Student: The target is a phage holin from Weissella, possibly just one domain of it: RNKRLTALLGIAEAAVNWAEVTFDGGQTQKAQAIKMITDYLMKADKAHLFTAKQIDEAIEWAVKEMKKGTIK

The starting minibinder is: MKKVVKKFRKKLERKAAKTAKQDDDAAEILDKLINRFIKVLQLNIKRLKKQGGTLSDEDLDSIDLLMDVIEFKLDQTLEKLKAKIAAKKAAQ

Structure prediction before any mutation:
Amino acid sequence: RNKRLTALLGIAEAAVNWAEVTFDGGQTQKAQAIKMITDYLMKADKAHLFTAKQIDEAIEWAVKEMKKGTIK
Amino acid sequence: MKKVVKKFRKKLERKAAKTAKQDDDAAEILDKLINRFIKVLQLNIKRLKKQGGTLSDEDLDSIDLLMDVIEFKLDQTLEKLKAKIAAKKAAQ
């Protein structure tokens, strides 16, 4: 369980950084990051493993991590 | 693990090479994106090592999944950039 959420956090971090490079505007970036995660999870038949709340929280965590400036 | 990340970076760069040669704007986006993806990968490996000192089989599975997601999205981005380049060329 803990490892499943850890994997989601890494995926969310990739998604928010992709969205930041690709799109303008914070709301557009968040929506596209959510779409990236959900599209991949549906393709991989893993969408049932995570709630919408878990995905949203992972995205919010990843946005905060990105804003720390560790990844440029 | 450093060898794995280095090989993965080269794989991403090889996938992007043709598109990057075709258009300077695409090259800039792809370079930035690959750098970001590799840093995300490196940071997540570092976090996993900090938790347990070594990488468990479950940690390795998580890393493999992250690499698959990265590759999946790079492939999608390349297709969009190729279409954008083709449209730009047709508008000339």

Tutor: All structures and binding outcomes here are predictions, with no experimental measurement behind them.

Student: In the first round, what does L43N+L66N do to binding?

Tutor: It weakens predicted binding, so the start remains the working design. Binder L43 rests against target I71, and L66 against target G10. N43 loses that contact, while N66 hydrogen-bonds to the G10 backbone. Polar amides probably replace these greasy contacts poorly.

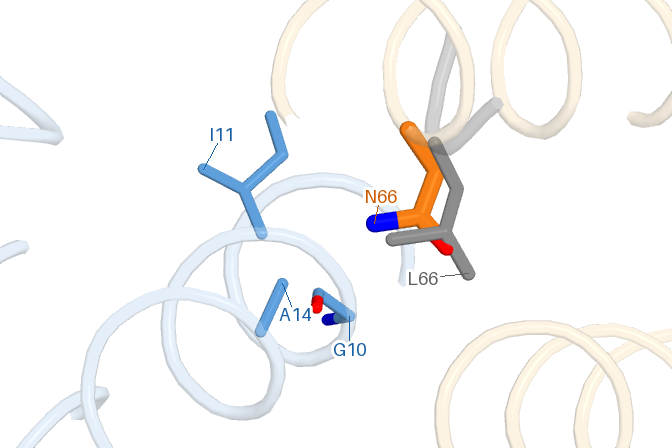
L66N beside target G10, I11 and A14, with the old side chain gray, the new one orange and target residues blue. Throughout, dashed lines are the polar contacts of just the one model drawn; the text follows the consensus of the predictions, so the two can differ.

Student: Which binds more tightly, R47Y+L48Q or the working design?

Tutor: The working design, by a wide predicted margin. Binder R47 forms salt bridges with target E13 and E65 and lies against W61. Tyrosine keeps only the W61 contact. Q48 moves closer to target T6, but the lost charge pairing may matter more.

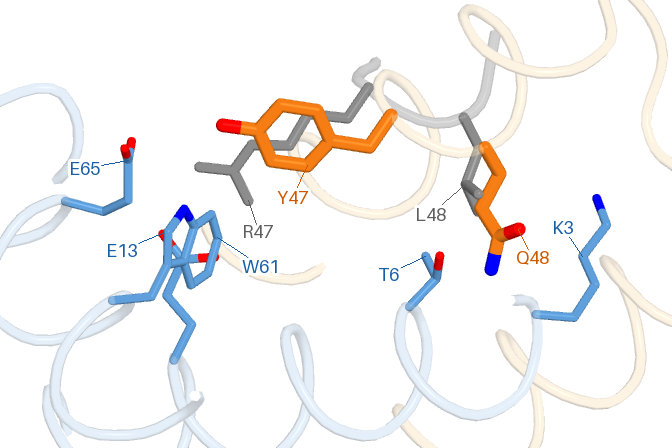
R47Y and L48Q with target K3, T6, E13, W61 and E65.

Student: What is Q51M+F72Y likely to do?

Tutor: Likely enhance binding greatly, and this becomes the working design. Binder Q51 only grazes target K3, whereas M51 settles against N2, K3 and T6, plausibly because a flexible, nonpolar chain fits their carbon-rich parts. Nearby, binder L48 engages target T6, and binder N44 shifts its hydrogen bond from E13 to the T6 backbone. Y72 loses phenylalanine's contacts with target Y40 and K43. Methionine looks the likelier contributor, though both changed together.

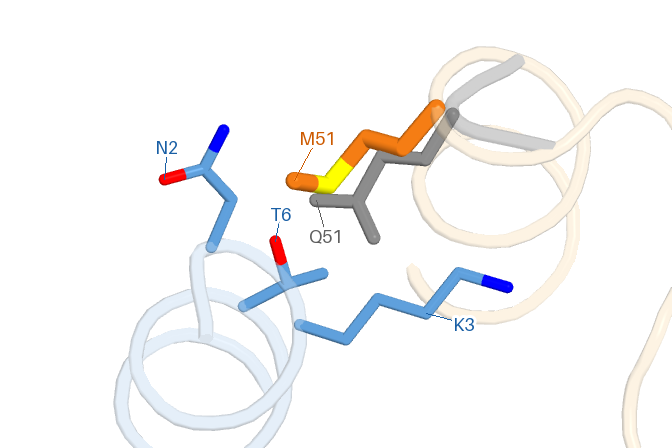
Q51M near target N2, K3 and T6, with the old binder laid onto the new pose.

Student: With G52Y+E58Y, is binding tightened or loosened?

Tutor: Greatly loosened, by the look of the prediction. Binder Y52 scarcely reaches target R1, and Y58 trades glutamate's salt bridge with target K46 for contact with K3. Binder M51 also loses target N2 and K3, so the bulky rings may be unsettling its fit.

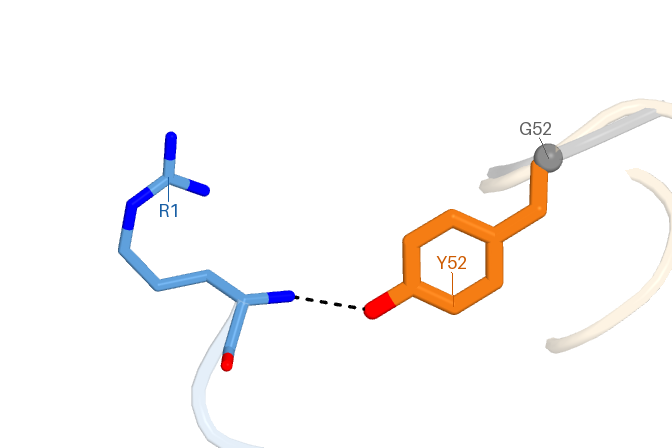
G52Y near target R1, with the old binder laid onto the new pose.

Student: Consider L33M+L65A. Does it raise, lower or preserve binding?

Tutor: It lowers predicted binding. Binder M33 touches target W18 and V21, just as leucine does. L65 lies against target Y40, K43 and A44, while alanine hardly reaches Y40. That lost hydrophobic packing is the more visible cost.

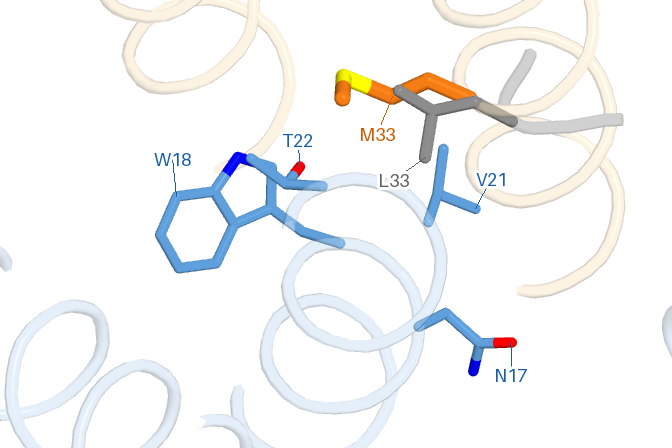
L33M with target N17, W18, V21 and T22.

Student: What outcome is expected for K32N+K73E?

Tutor: Likely comparable binding, so the working design stays. Binder N32 largely lets go of target V21. E73 keeps lysine's packing against target W18 and M36 and adds A14 and A15, though the backbone hydrogen bond to W18 goes. Position 73 apparently needs no positive charge.

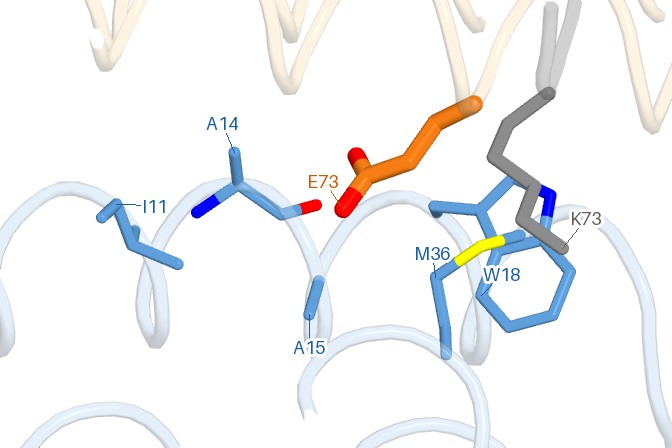
K73E with target I11, A14, A15, W18 and M36.

Student: What does L33K+K73R do to binding?

Tutor: It sharply weakens predicted binding, and no reliable bound arrangement emerges, so there are no new contacts to read. Lysine puts a charge where binder L33 covers hydrophobic target W18 and V21, and arginine adds bulk beside W18 and M36. Either could be responsible.

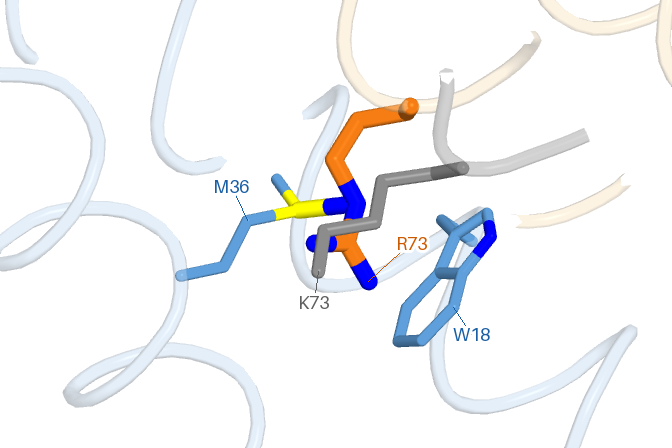
K73R with target W18 and M36.

Student: Which holds the target more tightly, D59S+K80I or the working design?

Tutor: The working design is predicted to, by far. Binder D59 forms a salt bridge with target K3, and K80 stretches along target T22 and F23. Neither replacement keeps a lasting contact, perhaps because both are shorter. Two distant parts of the interface lose their hold together.

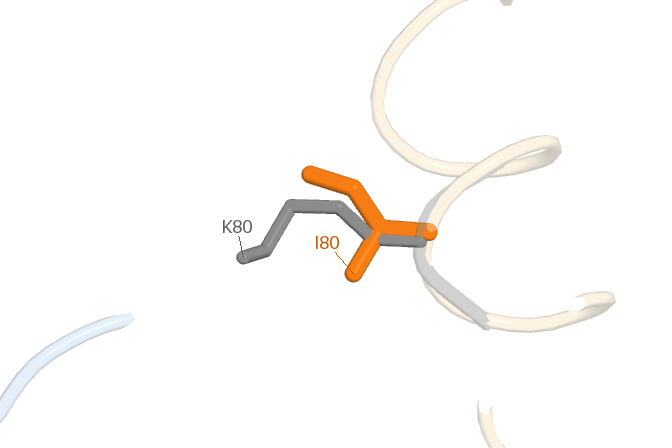
K80I, with the old binder laid onto the new pose and no target residue close enough to draw.

Student: What is I29K+K73G likely to do?

Tutor: Likely enhance binding, and both mutations join the working design. Binder I29 only brushes target V21, but lysine hydrogen-bonds to its backbone and forms a salt bridge with target D24. G73 gives up side-chain packing yet keeps the backbone hydrogen bond to target W18. Binder L65, L66 and D68 gain contacts with target I11, G10 and Y40, respectively, so glycine may let this helix sit closer. The credit remains shared.

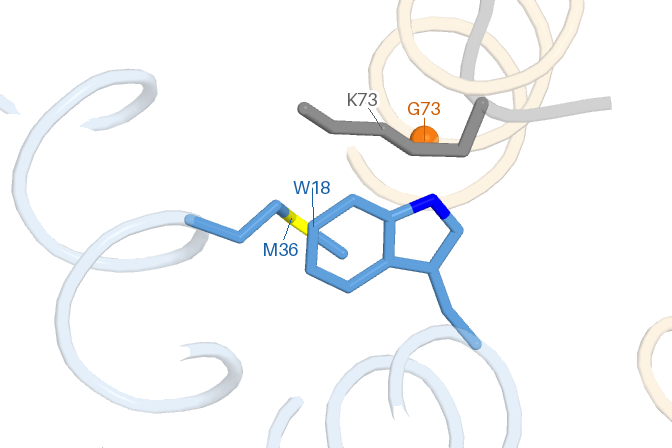
K73G with target W18 and M36.

Student: With D59E+I70L, is binding tightened or loosened?

Tutor: Seemingly neither in the prediction, so neither is kept. Binder E59 loses the salt bridge to target K3, while L70 sits more firmly against target A14. The two may offset each other, or that bridge may be dispensable.

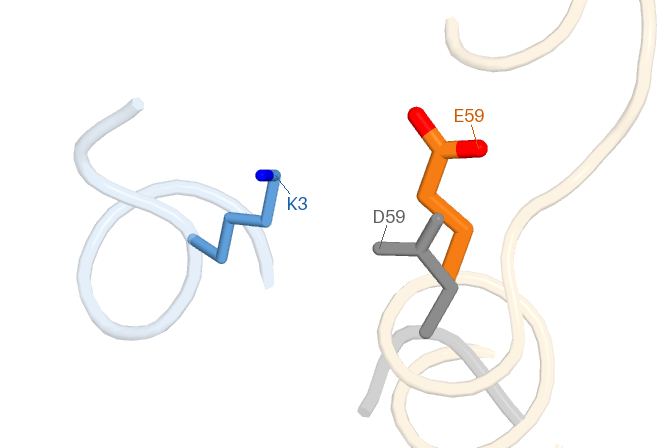
D59E with target K3.

Student: Does R36Y+L48I raise, lower or preserve binding?

Tutor: It lowers predicted binding. Binder R36 hydrogen-bonds to target N17 and also touches V21, I71 and K72. Tyrosine retains only packing against N17 and V21, and I48 slips back from target T6. Arginine's flexible reach and leucine's shape both seem useful.

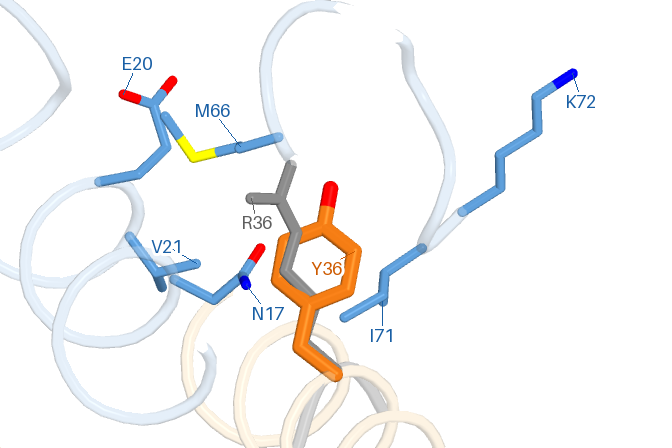
R36Y with target N17, E20, V21, M66, I71 and K72.

Student: What is the expected outcome of L66I+V69M?

Tutor: Likely impaired binding. Binder I66 keeps target G10 but loses I11. M69 adds target A14 and A15 to valine's I11, M36 and Y40. Both remain hydrophobic, so shape is the probable issue, and touching more residues need not mean fitting better.

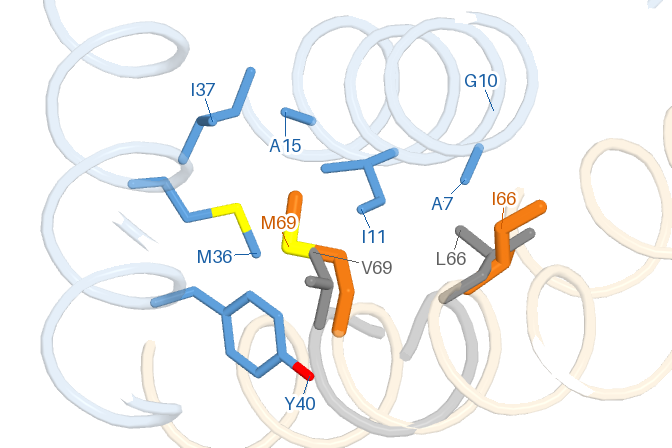
V69M and L66I with target A7, G10, I11, A15, M36, I37 and Y40.

Student: What does L48E+Q76E do to binding?

Tutor: It weakens predicted binding severely, leaving no trustworthy placement for the binder. Binder L48 normally lies against target T6, and Q76 against target W18. Acids there might pay for shedding water without finding a compensating partner, but that is inference from the old contacts alone.

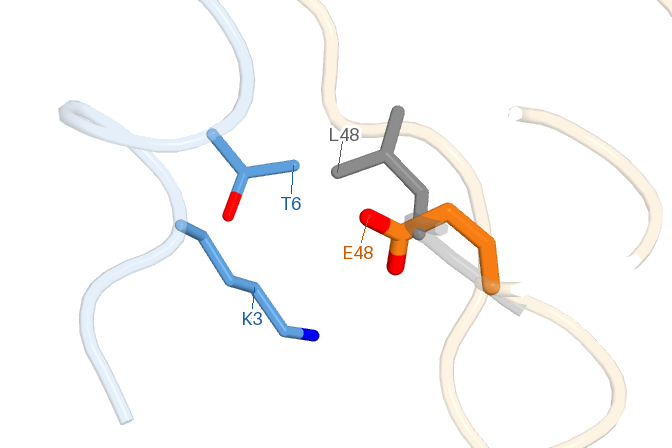
L48E near target K3 and T6, with the variant laid onto the earlier design's pose.

Student: Which binds more tightly, K7N+Y72F or the working design?

Tutor: Neither; they look equivalent in the prediction, so the working design stands. Binder position 7 stays out of the interface. Y72 by now touches target M36 and Y40, and phenylalanine adds D39 and K43. Either ring seems acceptable, which further suggests that M51 drove the earlier gain.

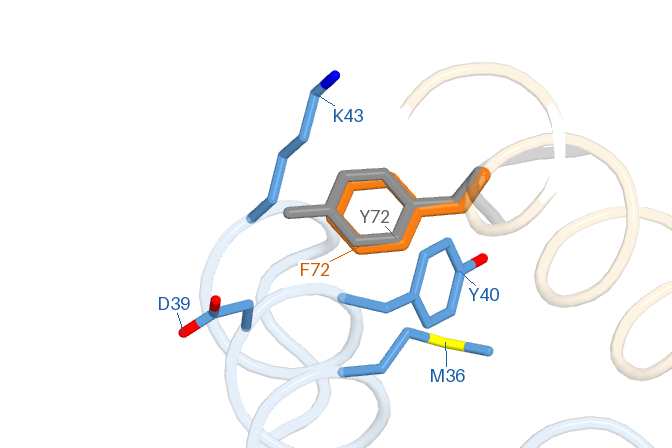
Y72F with target M36, D39, Y40 and K43.

Student: What is V40R+M51L likely to do?

Tutor: Likely diminish binding. Binder R40 gains a salt bridge with target E13 but gives up valine's contacts with A14 and I71. L51 keeps target K3 and T6, exchanging N2 for R1. Neighboring binder R36 and K39 also lose target I71, suggesting that a long, charged residue disturbs this compact patch.

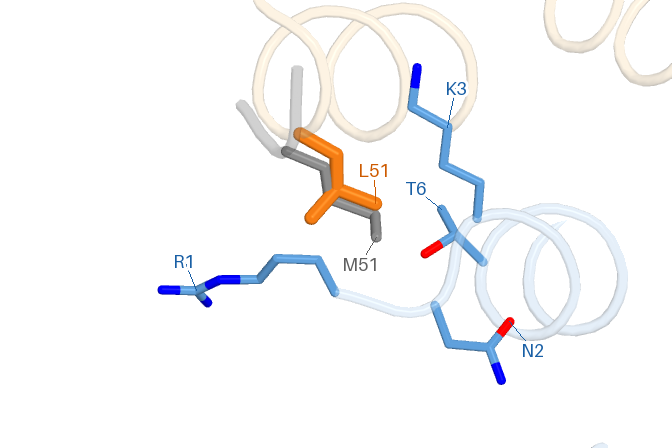
M51L with target R1, N2, K3 and T6.

Student: With R36P+R47E, is binding tightened or loosened?

Tutor: Loosened, going by the prediction. Binder P36 keeps only a touch on target N17, without the hydrogen bond, and proline tends to distort helices. E47 loses arginine's salt bridge to target E13 and its contact with W61, meeting T6 instead. Repulsion from E13 is a plausible cause.

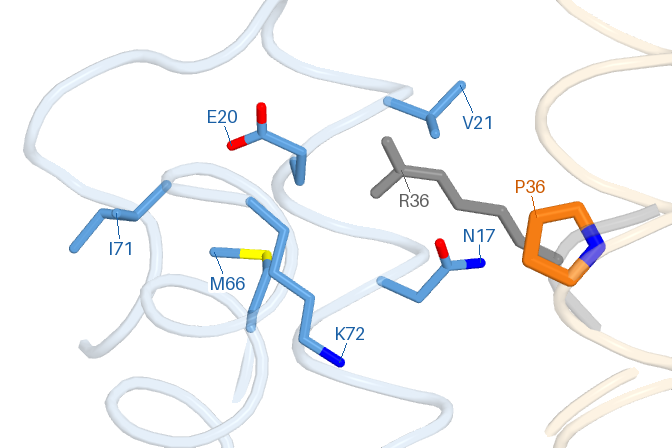
R36P with target N17, E20, V21, M66, I71 and K72.

Student: Does V69Y+I70M raise, lower or preserve binding?

Tutor: It lowers predicted binding. Binder Y69 adds target A14, A15 and I37 to valine's contacts, and M70 meets target A14. Farther off, binder N44 and L48 lose target T6. As with methionine at 69, extra bulk may shift the binder, though neither substitution appears alone.

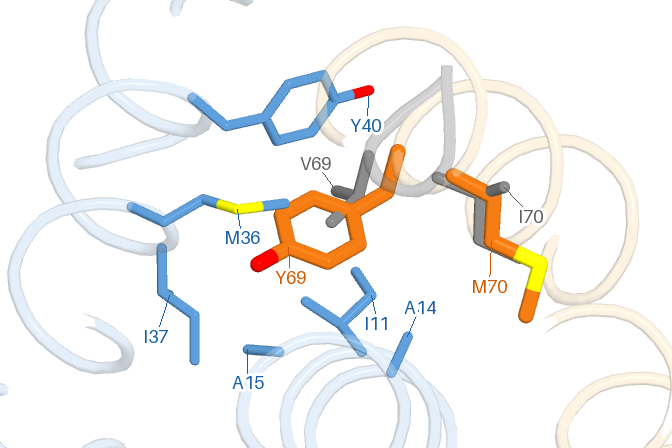
V69Y and I70M with target I11, A14, A15, M36, I37 and Y40.

Student: What outcome is expected for L33V+L66R?

Tutor: Binding is likely much impaired. The shorter binder V33 keeps target V21 but loses W18. R66 stays on target G10 and hydrogen-bonds to the T6 backbone, but loses I11. As with N66, a new hydrogen bond does not seem to make up for lost hydrophobic fit.

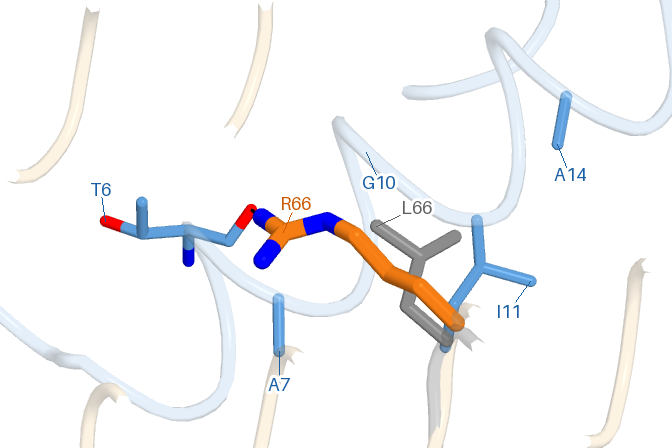
L66R with target T6, A7, G10, I11 and A14.

Student: Which design comes out best overall?

Tutor: The one carrying I29K+Q51M+F72Y+K73G, with a confidently modelled interface and far better predicted binding than the start: MKKVVKKFRKKLERKAAKTAKQDDDAAEKLDKLINRFIKVLQLNIKRLKKMGGTLSDEDLDSIDLLMDVIEYGLDQTLEKLKAKIAAKKAAQ

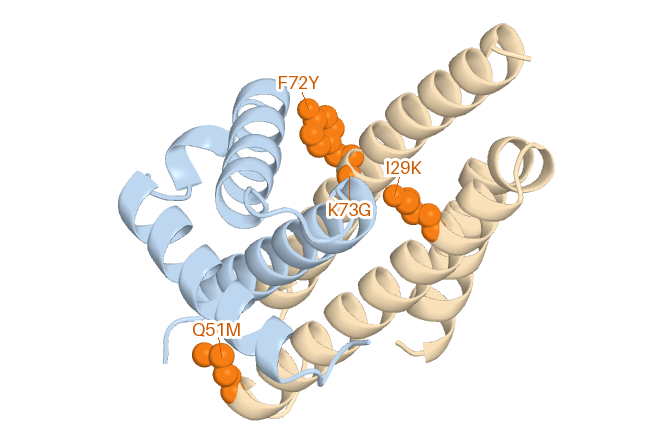
The whole final complex, with the target pale blue, the binder pale orange and side chains that differ from the start as orange spheres.

Student: So what does this target want from a binder?

Tutor: The predictions favor closely fitted hydrophobic side chains on the binder's second and third helices, though paired mutations make individual preferences tentative. Binder L33 and F37 cover target W18, V40 meets A14 and I71, and L65, L66 and V69 gather around I11. Toward the target's N-terminus, binder L48 and M51 lie against T6.

Around that core, they favor long, positive side chains with specific partners: binder K29 at target D24 and the V21 backbone, R36 at N17, R47 at E13 and W61, and K80 along T22 and F23. Binder position 72 accepts phenylalanine or tyrosine, and glycine suits 73, at least alongside K29.

They argue against polar or charged replacements for binder L33, V40, L43, L48 and L66, shrinking L65, enlarging V69, placing bulky rings at 52 and 58 together, and giving up either R36 or R47. Extra contacts or a new salt bridge do not appear to repay a disturbed hydrophobic fit.